Mutations in a minibinder against a BsuPI domain protein

A phenylalanine on one of the target's strands marks this binding site, flanked by loops rich in alanine and, farther along, by charged side chains. The target is an intracellular proteinase inhibitor BsuPI domain-containing protein from Gemmatimonas, and the sequence may cover just one of its domains.

Target sequence: MTTIAKLFPLIALGFAACRSATEVSSPLDISLWLSATSAAQPATIDVEVTVVNRDSRVVQTADPRSYACFPPYHVSDAFGRTVELPGRICAAIAFAPIQLAPGARVVIRDRWALDASDRDRGSLPVDAGQYRVRARVFGAEQERVSAPITVTVRR

Starting binder: MKTVREKNYEEYKKQKDEMKKAVEEKIKELKKKGGSDKIKSEIKFQKWWFGFNMKEIEKKIKRYA

All structures and changes in binding described here come from computation, and none has been checked by experiment. The 65-residue binder has two helices, with the second supplying most of the interface. Each variant is built on the current lead, initially the starting design, and compared with it. Mutated positions always belong to the binder.

The first variant changes V to K at position 23, which grazes target A94, and R to S at position 63, which lies against target E84 and hydrogen bonds to the S117 backbone. Predicted binding is essentially unchanged, and the lead stays. K23 finds no stable partner, while S63 forms a backbone hydrogen bond with target R119, suggesting that the arginine is dispensable.

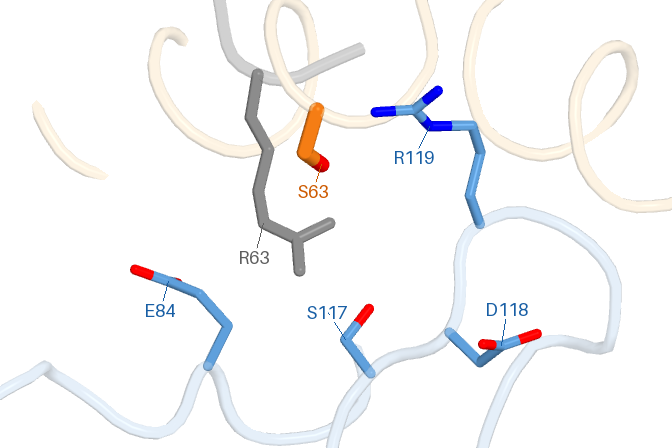
R to S at position 63 near target E84, S117 and R119, with the old side chain gray, the new one orange and target residues blue. In every panel, a dashed line is a polar contact in that particular model; a bond that most other predictions lack is treated as absent in the text.

Variant 2 pairs Q to E at position 46 with K to M at position 60. The glutamine hydrogen bonds to the backbone of target F95; the lysine touches target F70, forms a salt bridge with E84 and hydrogen bonds to the L85 backbone. The pair is predicted to diminish binding greatly and is dropped. E46 rests on target P97, and M60 only brushes G87. Both polar attachments are gone, and either loss could matter.

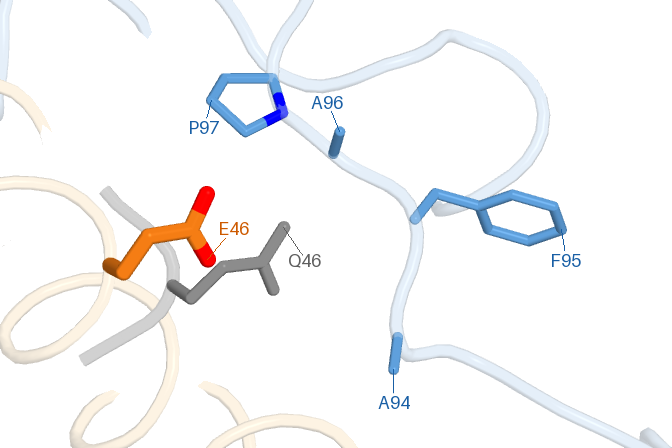
Q to E at position 46, beside target A94, F95, A96 and P97.

Variant 3 changes K to V at position 26, next to target A94, and W to M at position 49, which contacts target A62, S66, Y67 and F138. It is predicted to diminish binding sharply. V26 keeps its contact, whereas M49 reaches target A62, F95 and F138 but leaves S66 and Y67. A flexible chain probably covers this surface less well than a broad ring.

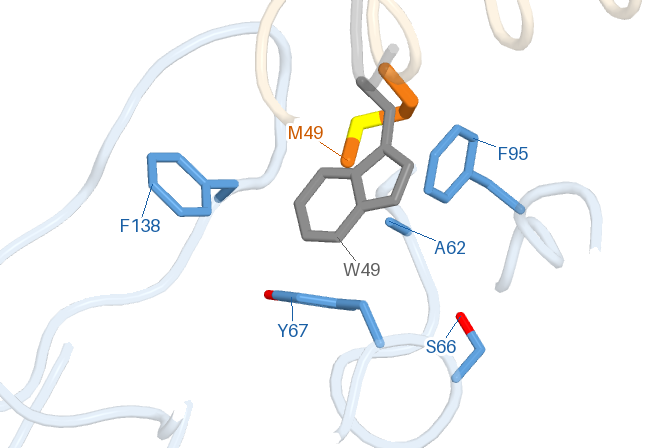
W to M at position 49, among target A62, S66, Y67, F95 and F138.

Two aromatic residues change in variant 4: F to L at position 45, over target A62 and P97, and W to F at position 48, against target F138, E141 and Q142. Together they are predicted to diminish binding. L45 shifts to target Q60, T61, F95 and F138, and F48 retains F138 and E141. Losing the ring over the proline may be the cost, although the mutations are not separated.

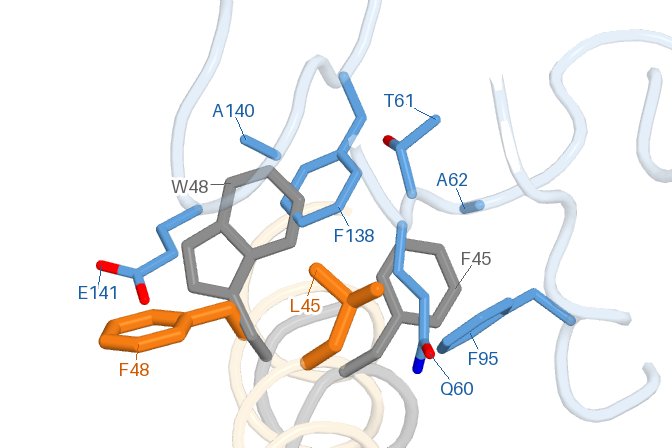
F to L at position 45 and W to F at position 48, near target A62, F95, F138 and E141.

Variant 5 introduces V to F at position 23, where valine scarcely reaches target A94, and A to S at position 65, which has no stable target contact. This combination is predicted to boost binding and becomes the current lead. Neither new residue holds onto the target, so their contacts do not explain the gain. Elsewhere, binder M19 and N53 settle against target F70, perhaps through a small adjustment of the helices.

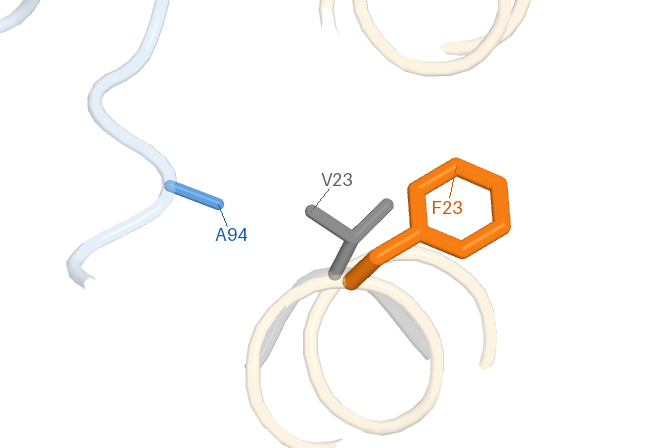
V to F at position 23, shown with target A94.

In variant 6, Q to S at position 15 replaces a residue that skims target C69, R88 and C90. It accompanies Y to F at position 64, where tyrosine hydrogen bonds to target S117 and leans on R119. The result is predicted to diminish binding. S15 is out of contact, and F64 keeps R119 but lacks the hydroxyl for S117. Binder M19 also leaves target F70, so several losses may contribute.

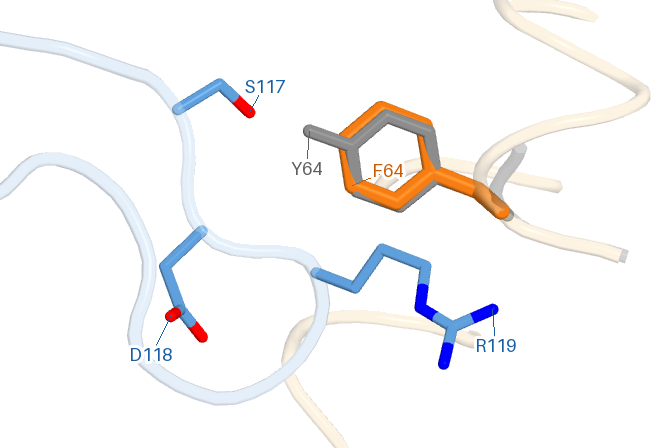
Y to F at position 64, beside target S117, D118 and R119.

Variant 7 changes W to A at position 48, which lies on target F138, and F to V at position 52, which lightly touches target R136 and E143. These mutations are predicted to boost binding, and both join the current lead. A48 and V52 each contact target F138, while binder F45 extends to target Q60 and T61. Smaller side chains plausibly let the helix sit closer around F138, though the credit belongs to the pair.

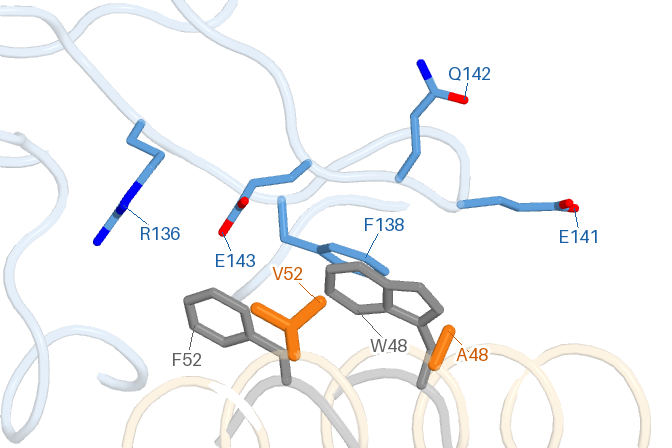
W to A at position 48 and F to V at position 52, around target R136, F138, E141 and E143.

Variant 8 combines W to R at position 49, which spans target A62, S66, Y67 and F138, with K to T at position 60, which touches target F70 and pairs with E84. It is predicted to diminish binding severely. R49 hydrogen bonds to the target F138 backbone but, like methionine, gives up S66 and Y67. T60 loses the salt bridge. A charge in a largely nonpolar patch and a shortened side chain are both plausible causes.

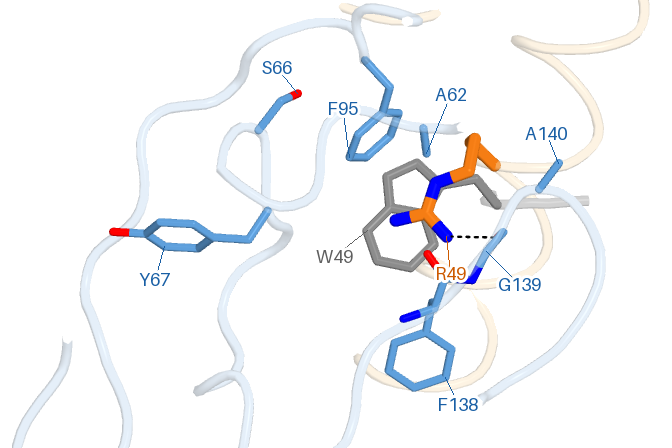
W to R at position 49, among target A62, S66, Y67, F95 and F138.

Variant 9 makes Q to R at position 15, on the fringe of target C69, F70 and C90, and E to M at position 42, against target A96 and P97. It is predicted to leave binding much as it is, and the lead is retained. R15 hydrogen bonds to the target R88 backbone and touches C90, while M42 keeps P97. Position 42 apparently does not need its charge.

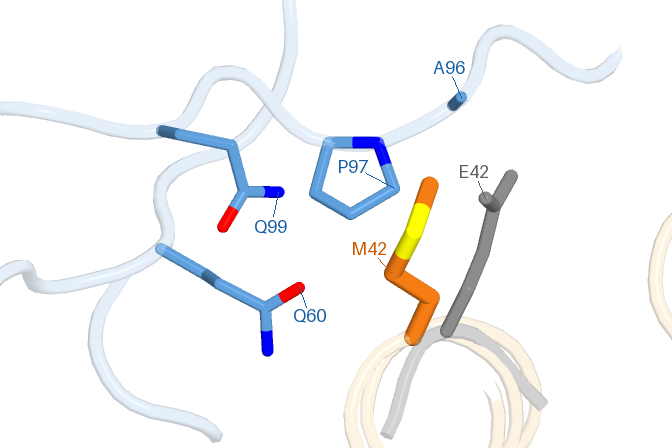
E to M at position 42, near target Q60, A96, P97 and Q99.

In variant 10, F to N at position 45 replaces the ring contacting target Q60, T61, A62, P97 and F138, and I to E at position 57 replaces a contact with target F70. The pair is predicted to diminish binding greatly. N45 retains only P97, E57 just reaches target C69, and the binder shifts on the target. Polar groups probably suit these nonpolar surfaces poorly.

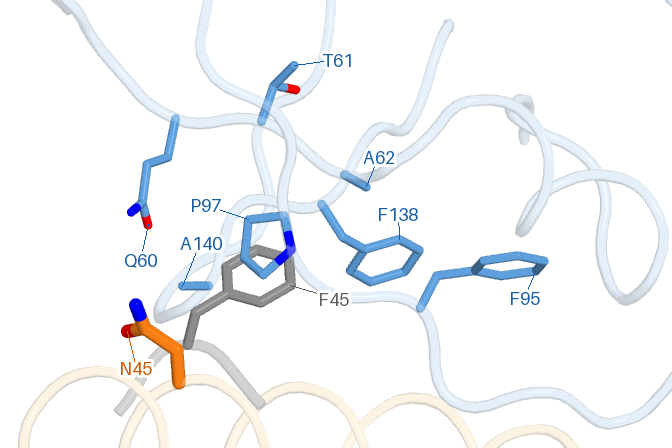
F to N at position 45, among target Q60, T61, A62, P97 and F138.

Variant 11 carries K to I at position 26, beside target A94, and I to V at position 57, on target F70. No appreciable change in binding is predicted, and neither is kept. Both new residues retain those partners, consistent with contacts that need only a modest hydrocarbon surface.

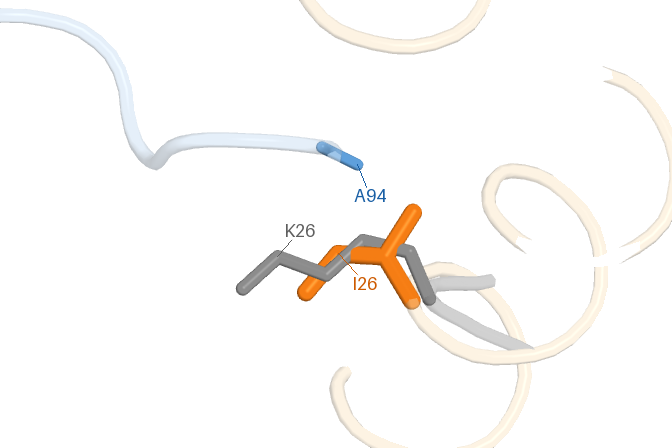
K to I at position 26, beside target A94.

Variant 12 changes F to V at position 45, set between target Q60, T61, A62, P97 and F138, and Y to E at position 64, which meets target S117 and R119. It is predicted to diminish binding by a wide margin. V45 holds only A62 and P97, and E64 touches R119 without forming a salt bridge or bonding to S117. Valine is probably too short to fill the phenylalanine's place.

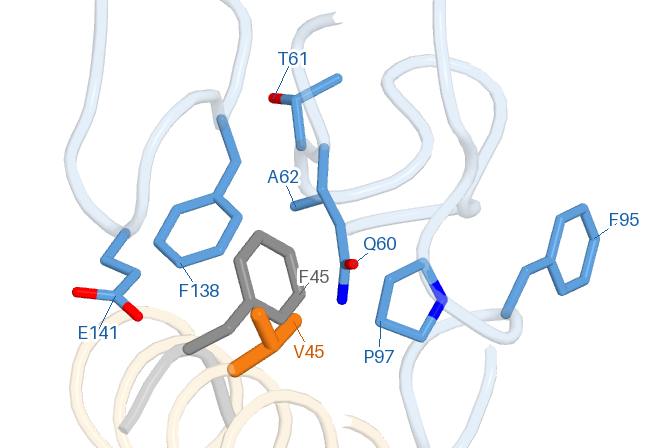
F to V at position 45, among target Q60, T61, A62, P97 and F138.

Variant 13 tests Q to W at position 46, hydrogen bonded to the target F95 backbone, with Y to A at position 64, which contacts target S117 and R119. These are predicted to diminish binding. W46 spreads over target A94 through P97 without the hydrogen bond, A64 loses contact, and binder K60 no longer pairs with target E84. The added packing apparently does not offset these losses.

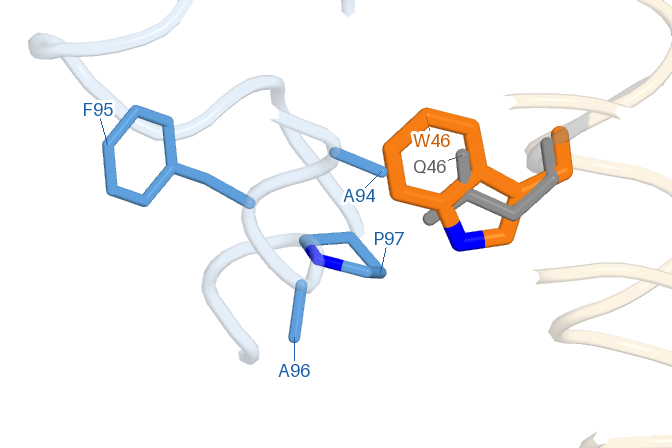
Q to W at position 46, along target A94, F95, A96 and P97.

Variant 14 joins W to Y at position 49, against target A62, S66, Y67 and F138, with I to V at position 57, against target F70. Binding is predicted to hold steady, so the lead stands. Y49 keeps all those partners except Y67, and V57 keeps F70. Set beside the methionine and arginine variants, this suggests that position 49 needs an aromatic ring that reaches target S66.

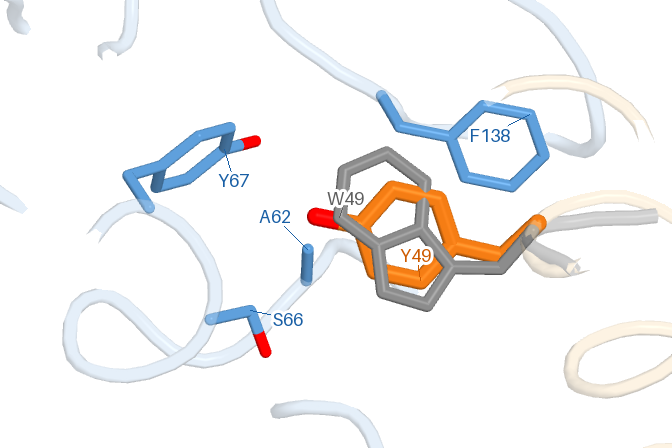
W to Y at position 49, among target A62, S66, Y67 and F138.

Variant 15 changes R to Q at position 5, whose positive charge lies close to target R119, and Y to N at position 64, which contacts target S117 and R119. The predicted effect on binding is negligible, and the lead is unchanged. Q5 hydrogen bonds to R119, N64 loses contact, and binder R63 bonds to S117. Either the tyrosine is dispensable or the new bonds and relieved repulsion compensate for it.

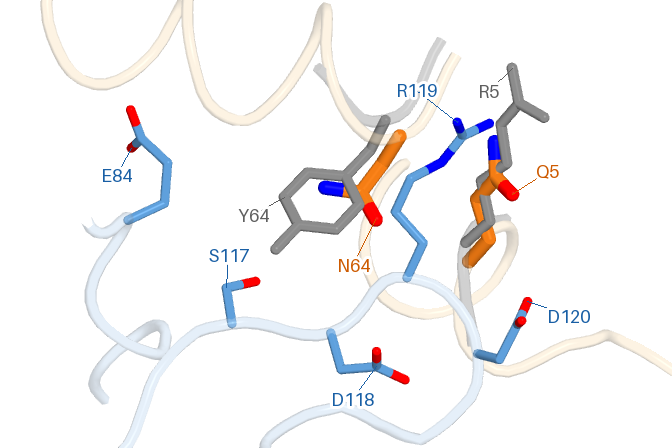
R to Q at position 5 and Y to N at position 64, near target S117, R119 and D120.

Variant 16 has E to M at position 42, against target A96 and P97, and F to M at position 45, which touches target Q60, T61, A62, P97 and F138. It is predicted to diminish binding. M42 contacts target F95 and P97, while M45 gains F95, A140 and E141 but leaves A62 and P97. Because M42 is tolerated in variant 9, the missing ring is the likelier cause.

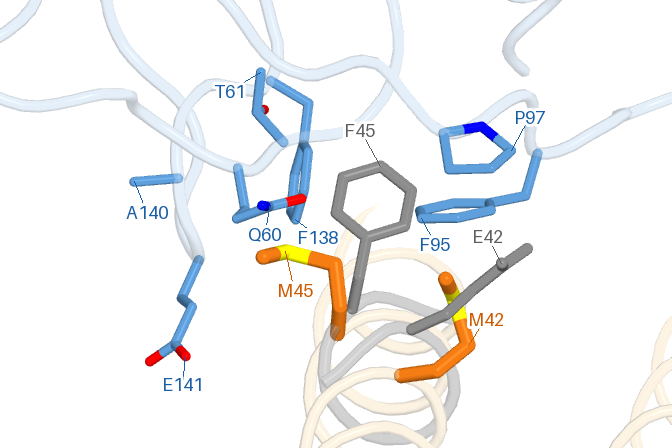
F to M at position 45 and E to M at position 42, near target Q60, F95, P97 and F138.

In variant 17, K to R at position 26 alters the contact with target A94, and E to V at position 42 alters that with target A96 and P97. Predicted binding stays level, and neither is adopted. R26 reaches A94 and A96, and V42 keeps P97. Binder Q46 loses its hydrogen bond to target F95, so that bond appears not to be essential.

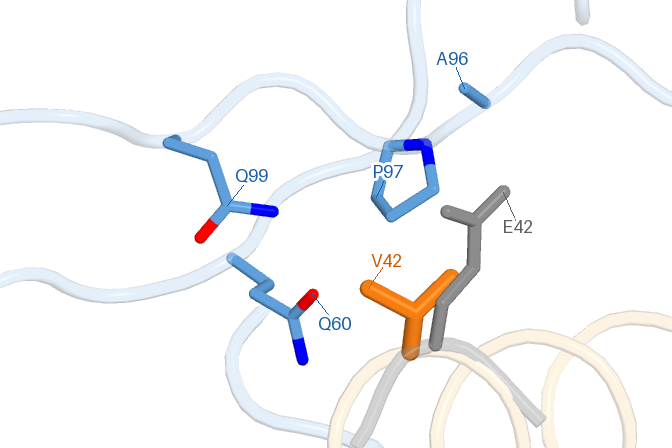
E to V at position 42, near target Q60, A96, P97 and Q99.

Variant 18 changes E to D at position 56, which touches target F70 and pairs with R136, and Y to R at position 64, which meets target S117 and R119. The pair is predicted to make little difference to binding and is not kept. D56 preserves both interactions. R64 bonds to S117 and, with binder R63, takes over the salt bridge to target E84 from binder K60, suggesting that this partner is interchangeable.

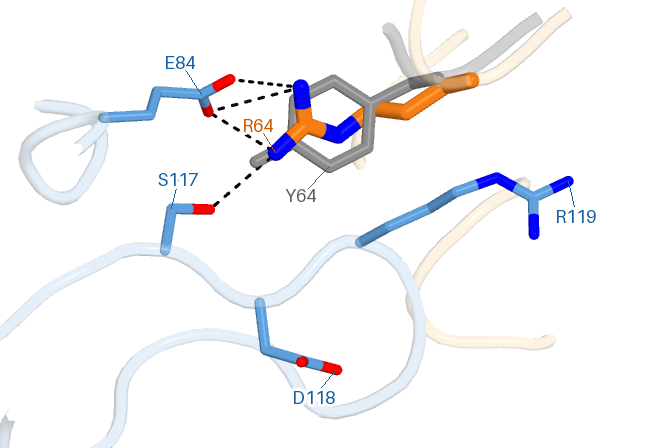
Y to R at position 64, near target E84, S117, D118 and R119.

Variant 19 combines F to L at position 45, amid target Q60, T61, A62, P97 and F138, with Y to F at position 64, beside target S117 and R119. It is predicted to diminish binding. L45 again leaves A62 and P97, and F64 keeps R119 but loses the S117 hydrogen bond. Each mutation also appears in an earlier unfavorable pair, so either may be responsible.

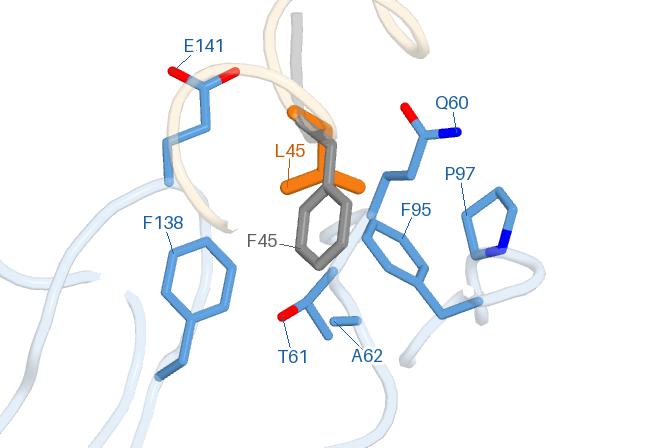
F to L at position 45, among target Q60, A62, F95, P97 and F138.

The best design overall is variant 7, carrying V to F at position 23, W to A at position 48, F to V at position 52 and A to S at position 65. These mutations are predicted to boost binding greatly over the start, and the interface is modelled with confidence.

Final binder: MKTVREKNYEEYKKQKDEMKKAFEEKIKELKKKGGSDKIKSEIKFQKAWFGVNMKEIEKKIKRYS

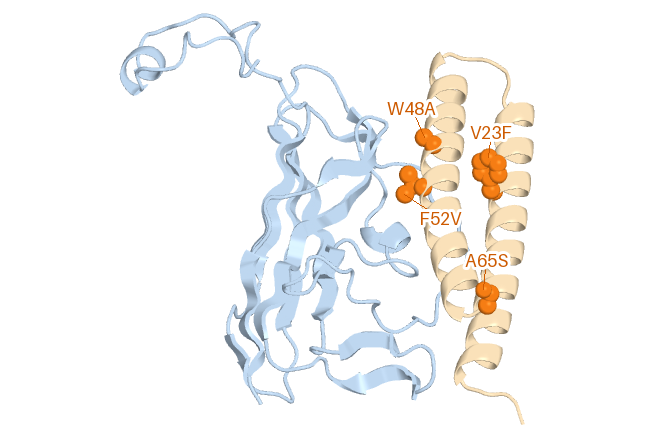
The final complex, with the target pale blue, the binder pale orange and side chains that differ from the start shown as orange spheres.

For this target, the predictions favor an aromatic core on the binder's second helix: phenylalanine at position 45, bridging target A62, P97 and F138, and tryptophan or tyrosine at position 49, reaching target S66. Small nonpolar residues at positions 48 and 52 are favored together over bulky rings around target F138. Position 57 suits isoleucine or valine against target F70.

Around that core, the predictions support an acidic residue at position 56 for target R136, a basic residue such as binder K60 for target E84, and glutamine at position 46 beside the target F95 backbone. Positions 26, 42 and 63 tolerate substitution, and position 64 accepts tyrosine, asparagine or arginine in the combinations tried. The changes to avoid are nonaromatic residues at positions 45 and 49 and, less certainly, an acid at position 57 or the loss of lysine at position 60. All mutations come in pairs, so preferences at individual positions remain inferences.